# Side-chain replacements in a minibinder against a Capnocytophaga SMI1/KNR4 family protein

Target, an SMI1/KNR4 family protein from Capnocytophaga: MEIDKNYIEEKMVTLPNGLGKSSNRVQNEWITSKEEKFGIVLPDEYKWFVQHYDFIVLWGEPTKTIFPIELQDEADQDIFNTYFWNLELDETNKDRLFFLESEIGSFFFEIKNGIASDEVYFCESPDDEYSLYAPTFFSFLEKEISHYYSEQA

Starting minibinder, 92 residues: MKEEIKRKKEIWKEVRKKLREEGKIDPALLMRVLYLQAKILKASQELKDEEGIDNSVGLELDKDNNITVVAYGEFDPEKVAEKIQEKVNKLQ

In silico complex, binder last:
Amino acid sequence: MEIDKNYIEEKMVTLPNGLGKSSNRVQNEWITSKEEKFGIVLPDEYKWFVQHYDFIVLWGEPTKTIFPIELQDEADQDIFNTYFWNLELDETNKDRLFFLESEIGSFFFEIKNGIASDEVYFCESPDDEYSLYAPTFFSFLEKEISHYYSEQA
Amino acid sequence: MKEEIKRKKEIWKEVRKKLREEGKIDPALLMRVLYLQAKILKASQELKDEEGIDNSVGLELDKDNNITVVAYGEFDPEKVAEKIQEKVNKLQ
């Protein structure tokens, strides 16, 4: 039922070619500053993950993470810049905080009253109907790691 | 500035697609490429905004995964590349 940090750490160790190596690149100050700037509080599990592993490659795409503040306006792989760019392109998904955009579709947290959901949702196109994909970010990771990266591969 | 955002998103898509197709999914290399791409785009914009030098920049990977910054502009391309590199070196 509950997937905790220890379970995620165990799964990340099994990833091939150093893909599960821990990282300390993402600074907490970048996260808190951007949460204040955009008025959006990120899920705790996602914040923990980016601060300890940065990103994971799923479906051939790196998950969005947090870039230094001085690179905010140029970094496609920053989750907040992705949100800003989506709004600037007159996209109607102001309540969707996308953290993985892939050929099969996109995964996002839903924003309500400045709080990004614990739940992970999926849509095939940004304007399409969406469905609940996983109850939490860690559950999403467990599901995708099991699906995409075989423990016995 | 919607067209510029679209152009930047397309550049990023092509970089990720090329890395994926070449099977070069080393997370450390991937982050280095993504970081450098963001830095050169920032440096290019600063060169335009602060010095008035129109320019275009990109990255190239050779078969051994060596990364080369490619720059163009209305001035000497080598001088533009030097200025871009100088600005990149100041970014974190």

The site combined acidic loops with nonpolar patches. The binder's first helix lay against target Trp85 and Leu89 and reached toward Glu61, Glu74 and Asp76. Its second helix crossed target loops bearing Phe55, Pro62, Phe67 and Leu71.

All structures and binding effects described here were predicted by computation, not measured in a laboratory. Each variant was built on and compared with the template, the best design up to that point.

## Leu91→Thr

When Leu91→Thr was examined, predicted binding was on a par with the template. Leu91, in the binder's third helix, had only grazed target Leu71, and threonine made no lasting contact, so there was apparently little to lose. The template was unchanged.

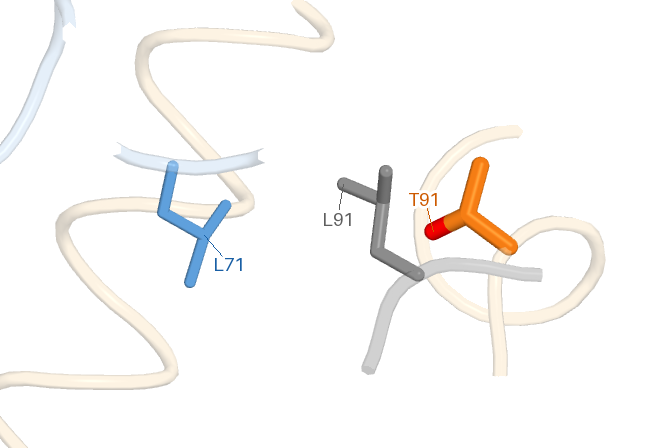
Leu91→Thr beside target Leu71, with the old side chain in gray, the new one in orange and target residues in blue. In every panel, a dashed line is a polar contact in that particular model; the text goes by what most predictions agree on, which may be fewer bonds.

## Lys2→Arg

Lys2→Arg was essentially neutral for predicted binding. At the start of the first helix, arginine preserved the positive charge and the packing against target Leu89, and added a hydrogen bond to that residue's backbone. The bond brought no clear benefit, and lysine stayed.

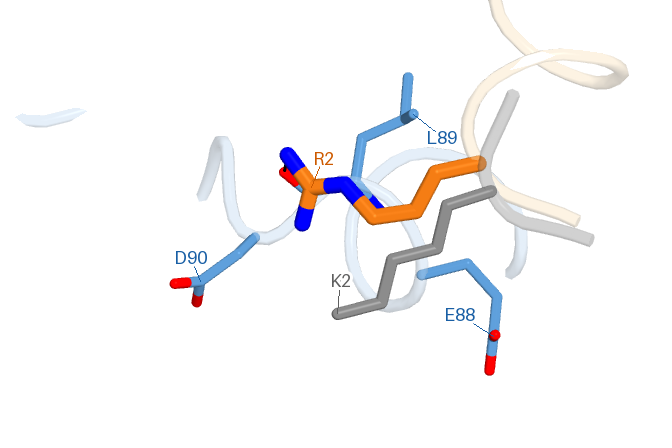
Lys2→Arg with target Glu88, Leu89 and Asp90.

## Arg20→Asp

Carrying Arg20→Asp, the binder was expected to attach about as firmly as before. Arg20, in the first helix, had rested on target Gly60 and formed salt bridges with Glu61 and Glu103, all of which aspartate gave up. Such ion pairs may contribute little when water competes for them. Arginine was retained.

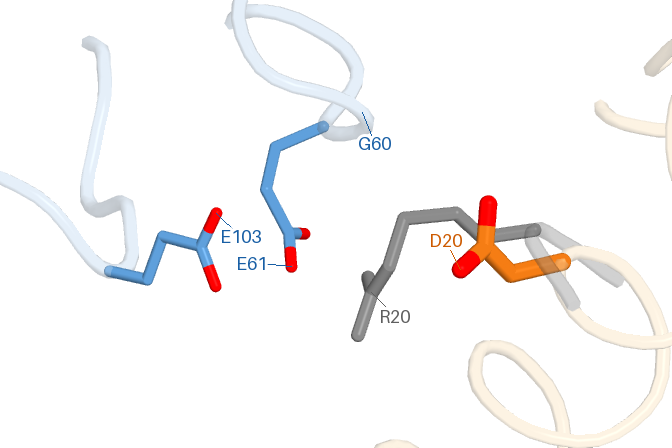
Arg20→Asp with target Gly60, Glu61 and Glu103.

## Met31→Val + Lys42→Glu

The predicted effect of Met31→Val + Lys42→Glu was detrimental. In the second helix, Met31 had lain against target Arg25 and Phe55, and Lys42 against target Leu71 and Glu74. The variant could not be placed reliably on the target, so its contacts were unknown and the loss could not be divided between the replacements. Neither was kept.

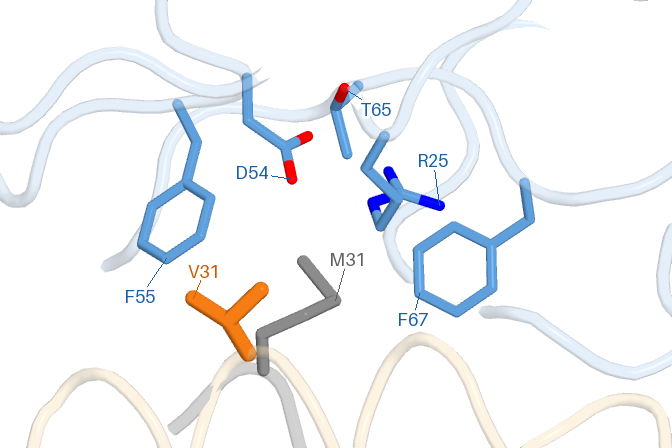
Met31→Val, overlaid on the template's pose, with target Arg25, Phe55 and Phe67.

## Gln92→Glu

Gln92→Glu left modelled binding roughly level. The binder's last residue had merely brushed target Glu70, and glutamate found no stable partner. The added charge was probably free to face solvent. The template stood.

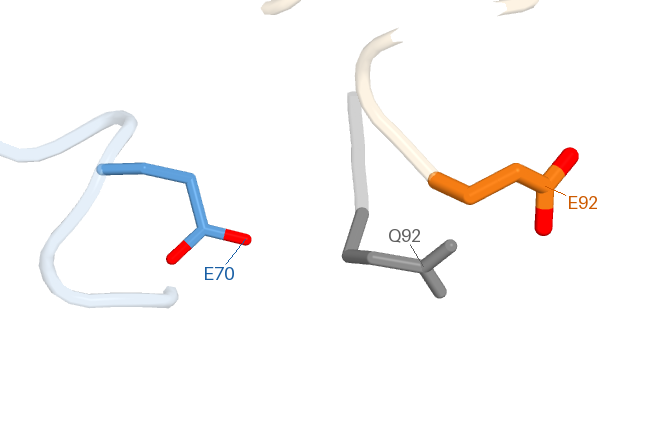
Gln92→Glu near target Glu70.

## Pro27→Leu + Tyr35→Glu

For Pro27→Leu + Tyr35→Glu, the computed result was a loss. Leucine kept proline's contacts with target Leu19 and Phe55. Farther along the second helix, Tyr35 had covered target Arg25, Phe67 and Pro68, which glutamate scarcely reached. The missing ring was a plausible cause, although the pair did not isolate it. Both replacements were discarded.

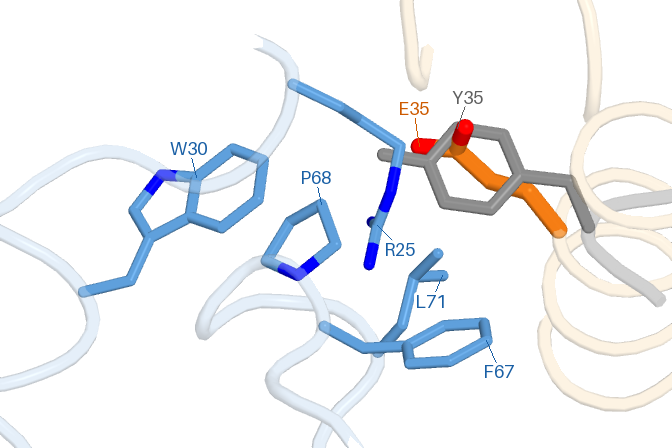
Tyr35→Glu with target Arg25, Phe67, Pro68 and Leu71.

## Trp12→Tyr

Trp12→Tyr was strongly favorable for predicted binding. In the first helix, tryptophan had hydrogen-bonded to the backbone of target Glu74 and packed against Ala75, Asp76 and Trp85. Tyrosine kept the bond and the Asp76 contact, but leaned on Glu74 in place of Ala75 and Trp85. Binder Met1 also met target Phe84.

The smaller ring may have fitted the loop more comfortably while still donating a hydrogen bond, though the contacts did not fully explain so large a gain. This variant became the template.

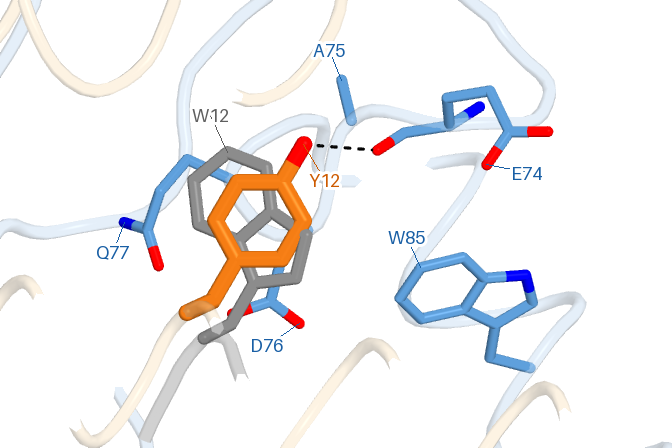
Trp12→Tyr with target Glu74, Ala75, Asp76 and Trp85.

## Ile5→Trp + Arg16→Gln

With Ile5→Trp + Arg16→Gln, the binder was predicted to hold much less firmly. Ile5 had nestled against target Trp85, Glu88 and Leu89, whereas tryptophan touched Asp76 and Trp85. Neutral glutamine gave up Arg16's salt bridges to target Glu61 and Asp76 and its hydrogen bond to Gln77. Either added bulk or lost charge could have unsettled the first helix, and the pair was dropped.

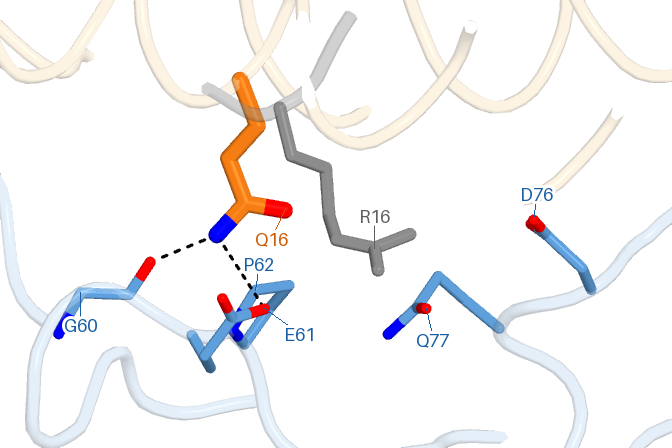
Arg16→Gln with target Glu61, Pro62, Asp76 and Gln77.

## Tyr35→Glu + Leu41→Val

The effect of Tyr35→Glu + Leu41→Val on modelled binding was severely detrimental. Glutamate still packed on target Phe67 but lost tyrosine's hold on Arg25, Pro68 and Leu71. Valine, shorter than leucine, hardly reached target Glu74. Both thinned the packing along the second helix, and neither was carried forward.

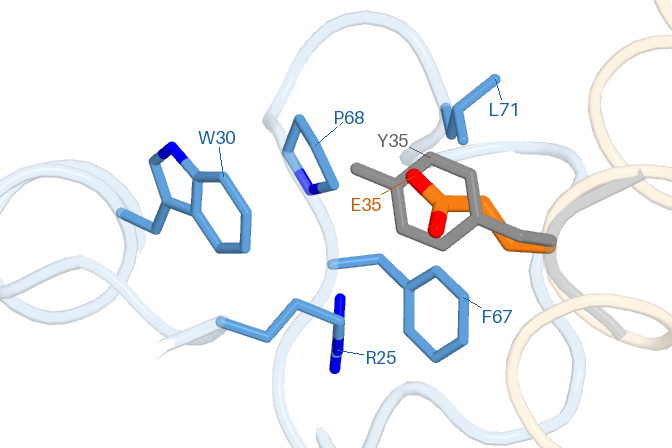
Tyr35→Glu with target Arg25, Trp30, Phe67, Pro68 and Leu71.

## Leu34→Phe + Leu41→Ile

Leu34→Phe + Leu41→Ile raised predicted binding. Leu34 had touched target Gln77, and phenylalanine extended that contact to Pro62 and Phe67, whose rings are good partners for an aromatic side chain. Isoleucine packed against target Glu74 as leucine had, and binder Tyr12 now reached target Trp85.

The broader packing at position 34 offered an explanation, but this variant alone could not assign the credit. Both replacements joined Tyr12 in the new template.

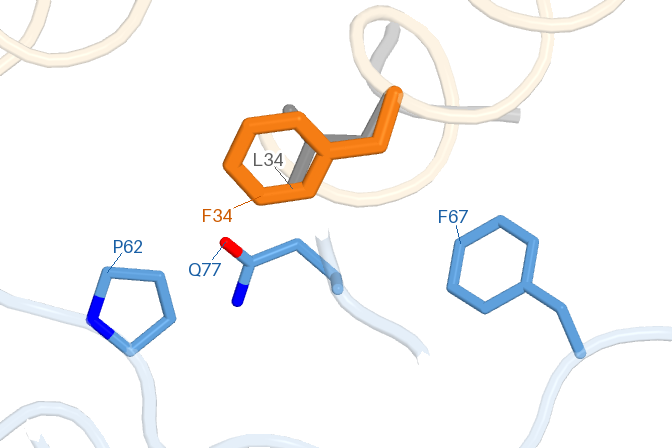
Leu34→Phe with target Pro62, Phe67 and Gln77.

## Ala38→Val

Testing Ala38→Val gave a large predicted loss. Valine touched the same target residues as alanine, Leu71, Glu74 and Ala75, but binder Tyr12 and Ile41 both stopped packing against Glu74. The second helix probably lay too close to this loop to accommodate a branched side chain. Alanine stayed.

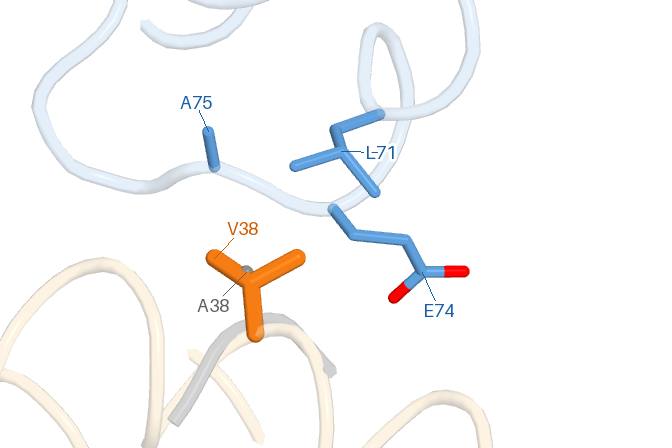
Ala38→Val with target Leu71, Glu74 and Ala75.

## Lys42→Glu

Lys42→Glu was highly unfavorable for computed binding. In this template, lysine formed a salt bridge with target Glu74 and a hydrogen bond to the backbone of Glu70. No dependable binding arrangement emerged for the variant, so repulsion from this acidic loop remained an inference. The same charge reversal might have accounted for the earlier loss alongside Met31→Val. Lysine was kept.

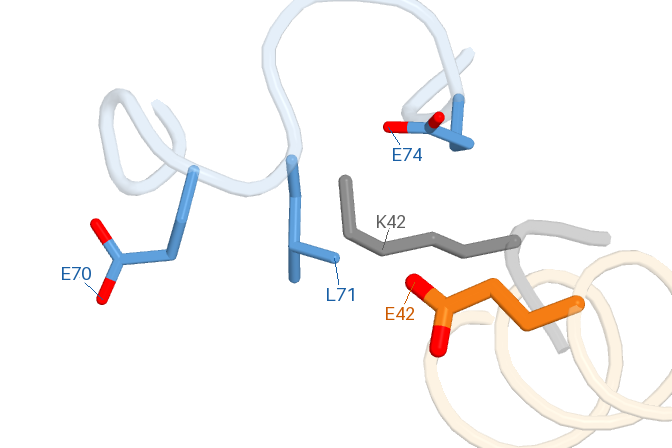
Lys42→Glu, overlaid on the template's pose, with target Glu70, Leu71 and Glu74.

## Ile25→Phe + Met31→Leu

Bearing Ile25→Phe + Met31→Leu, the binder was expected to attach far more weakly. In the loop between the first two helices, phenylalanine kept the contact with target Val57 but exchanged Leu19 for Gly60. Leu31 retained target Arg25 and Phe67 but lost Phe55. Each replacement thus surrendered a nonpolar partner, and either could have mattered. The template was unchanged.

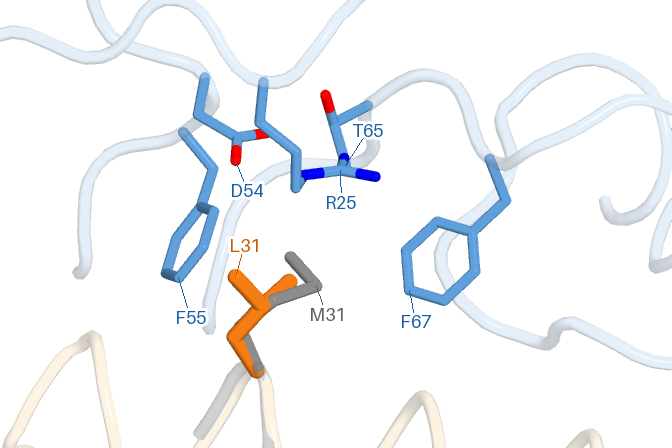
Met31→Leu with target Arg25, Phe55 and Phe67.

## Tyr35→Glu

On its own, Tyr35→Glu had a detrimental effect on predicted binding. Tyrosine had hydrogen-bonded to target Arg25 while covering Phe67, Pro68 and Leu71. Glutamate only skimmed that nonpolar patch and formed no salt bridge with the arginine. As in both pairs containing this replacement, a charge seemed a poor substitute for the ring, and tyrosine remained.

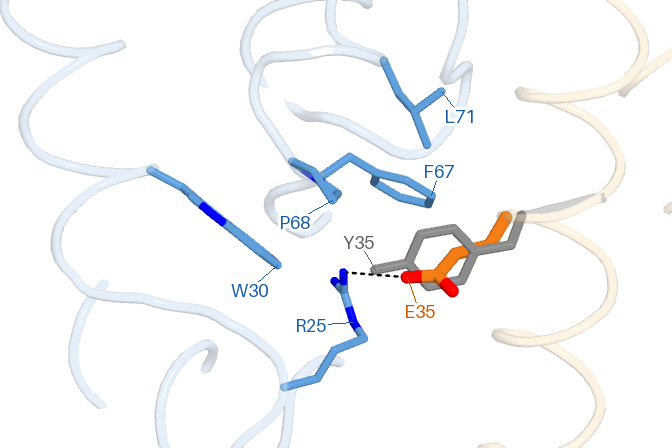
Tyr35→Glu with target Arg25, Phe67, Pro68 and Leu71.

## Met31→Ile

Met31→Ile lowered modelled binding. Isoleucine met the same target residues, Arg25, Phe55 and Phe67, so its own contacts did not explain the decline, although binder Lys42 lost its salt bridge to target Glu74. Flexible, unbranched methionine may have fitted best, a reading consistent with the valine and leucine variants. It was retained.

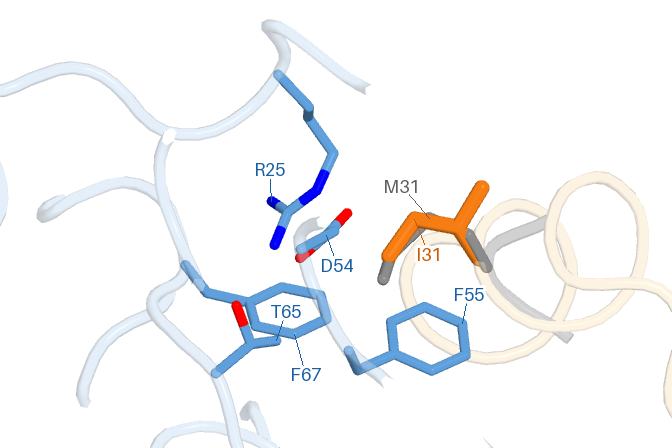
Met31→Ile with target Arg25, Phe55 and Phe67.

## Lys39→Ile

The calculation for Lys39→Ile showed a steep loss in binding. Both side chains packed against target Leu71, but with isoleucine, binder Lys42 lost its bonds to target Glu70 and Glu74. Branching may have shifted this part of the second helix, or the acidic loop may have favored the positive charge. The replacement was not adopted.

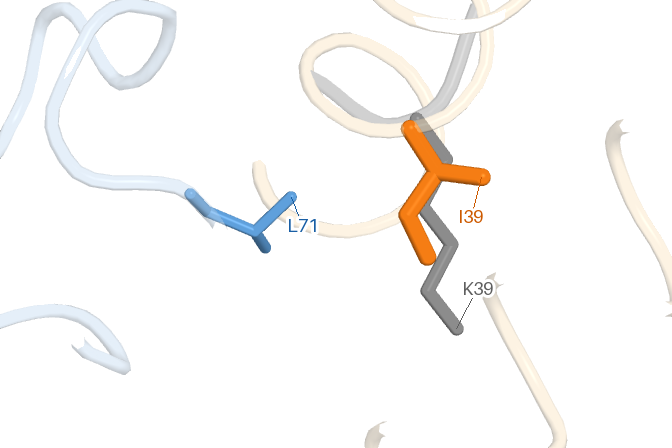
Lys39→Ile beside target Leu71.

## Tyr12→Leu + Phe34→Ile

Tyr12→Leu + Phe34→Ile was very unfavorable for predicted binding. Leucine still touched target Asp76 and Trp85 but, lacking a hydroxyl, could not hydrogen-bond to the Glu74 backbone. Isoleucine kept target Phe67 and Gln77 while losing Pro62. The separate costs were unresolved, and both aromatic residues stayed.

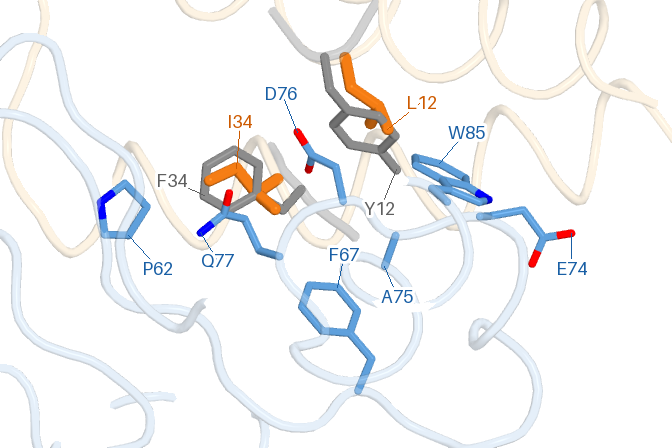
Tyr12→Leu + Phe34→Ile with target Pro62, Phe67, Glu74, Asp76, Gln77 and Trp85.

## Phe34→Leu

With Phe34→Leu, the binder was modelled as attaching much less firmly. Leucine kept target Gln77 but lost Pro62 and Phe67, and binder Leu30 touching Pro62 evidently did not compensate. Because Ile41 was still present, this reversal isolated the value of the ring and suggested that Phe34 had driven the earlier paired gain. Phenylalanine was kept.

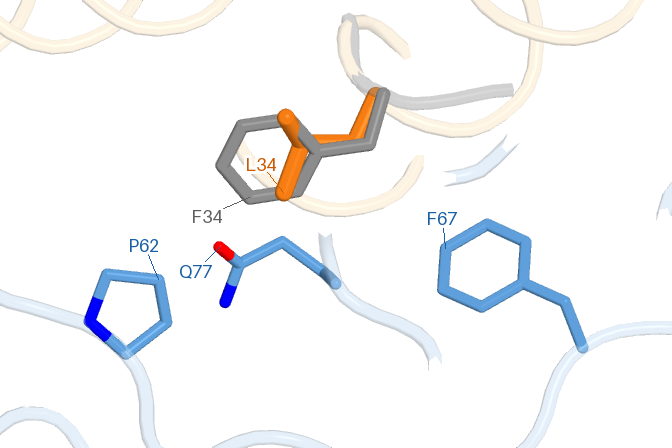
Phe34→Leu with target Pro62, Phe67 and Gln77.

## The resulting design and its interface

The best design carried Trp12→Tyr + Leu34→Phe + Leu41→Ile. Its predicted binding was far better than that of the starting design, and its interface was modelled with confidence.

Final sequence: MKEEIKRKKEIYKEVRKKLREEGKIDPALLMRVFYLQAKIIKASQELKDEEGIDNSVGLELDKDNNITVVAYGEFDPEKVAEKIQEKVNKLQ

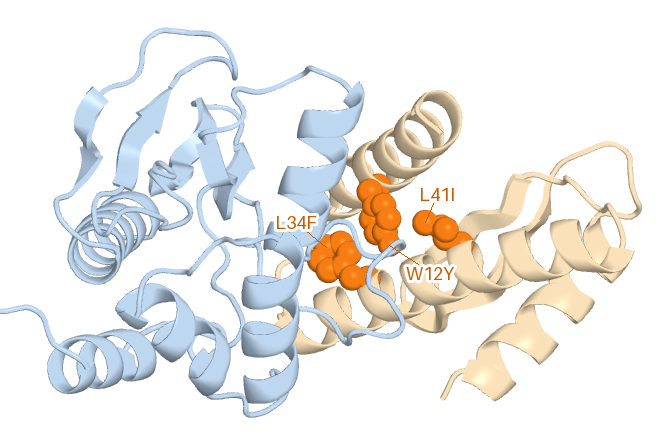
The final complex, with the target in pale blue, the binder in pale orange and side chains that differ from the start as orange spheres.

The predictions favored aromatic side chains at the heart of the binder's interface: Tyr12 bonded to the backbone of target Glu74, Phe34 against target Pro62 and Phe67, and Tyr35 spanning target Arg25 and the nonpolar patch beside it. Around them, they favored flexible methionine at 31, small alanine at 38, and lysines at 39 and 42 along the acidic loop. Binder Ile5, Arg16, Ile25 and Pro27 were replaced only in losing pairs, so the case for each was less certain, and Ile41 showed no benefit of its own. Positions 2, 20, 91 and 92 tolerated the replacements tried.

By the same predictions, the changes to avoid were glutamate at 35 or 42, branched aliphatic side chains at 31, 38 or 39, and loss of the ring at 34.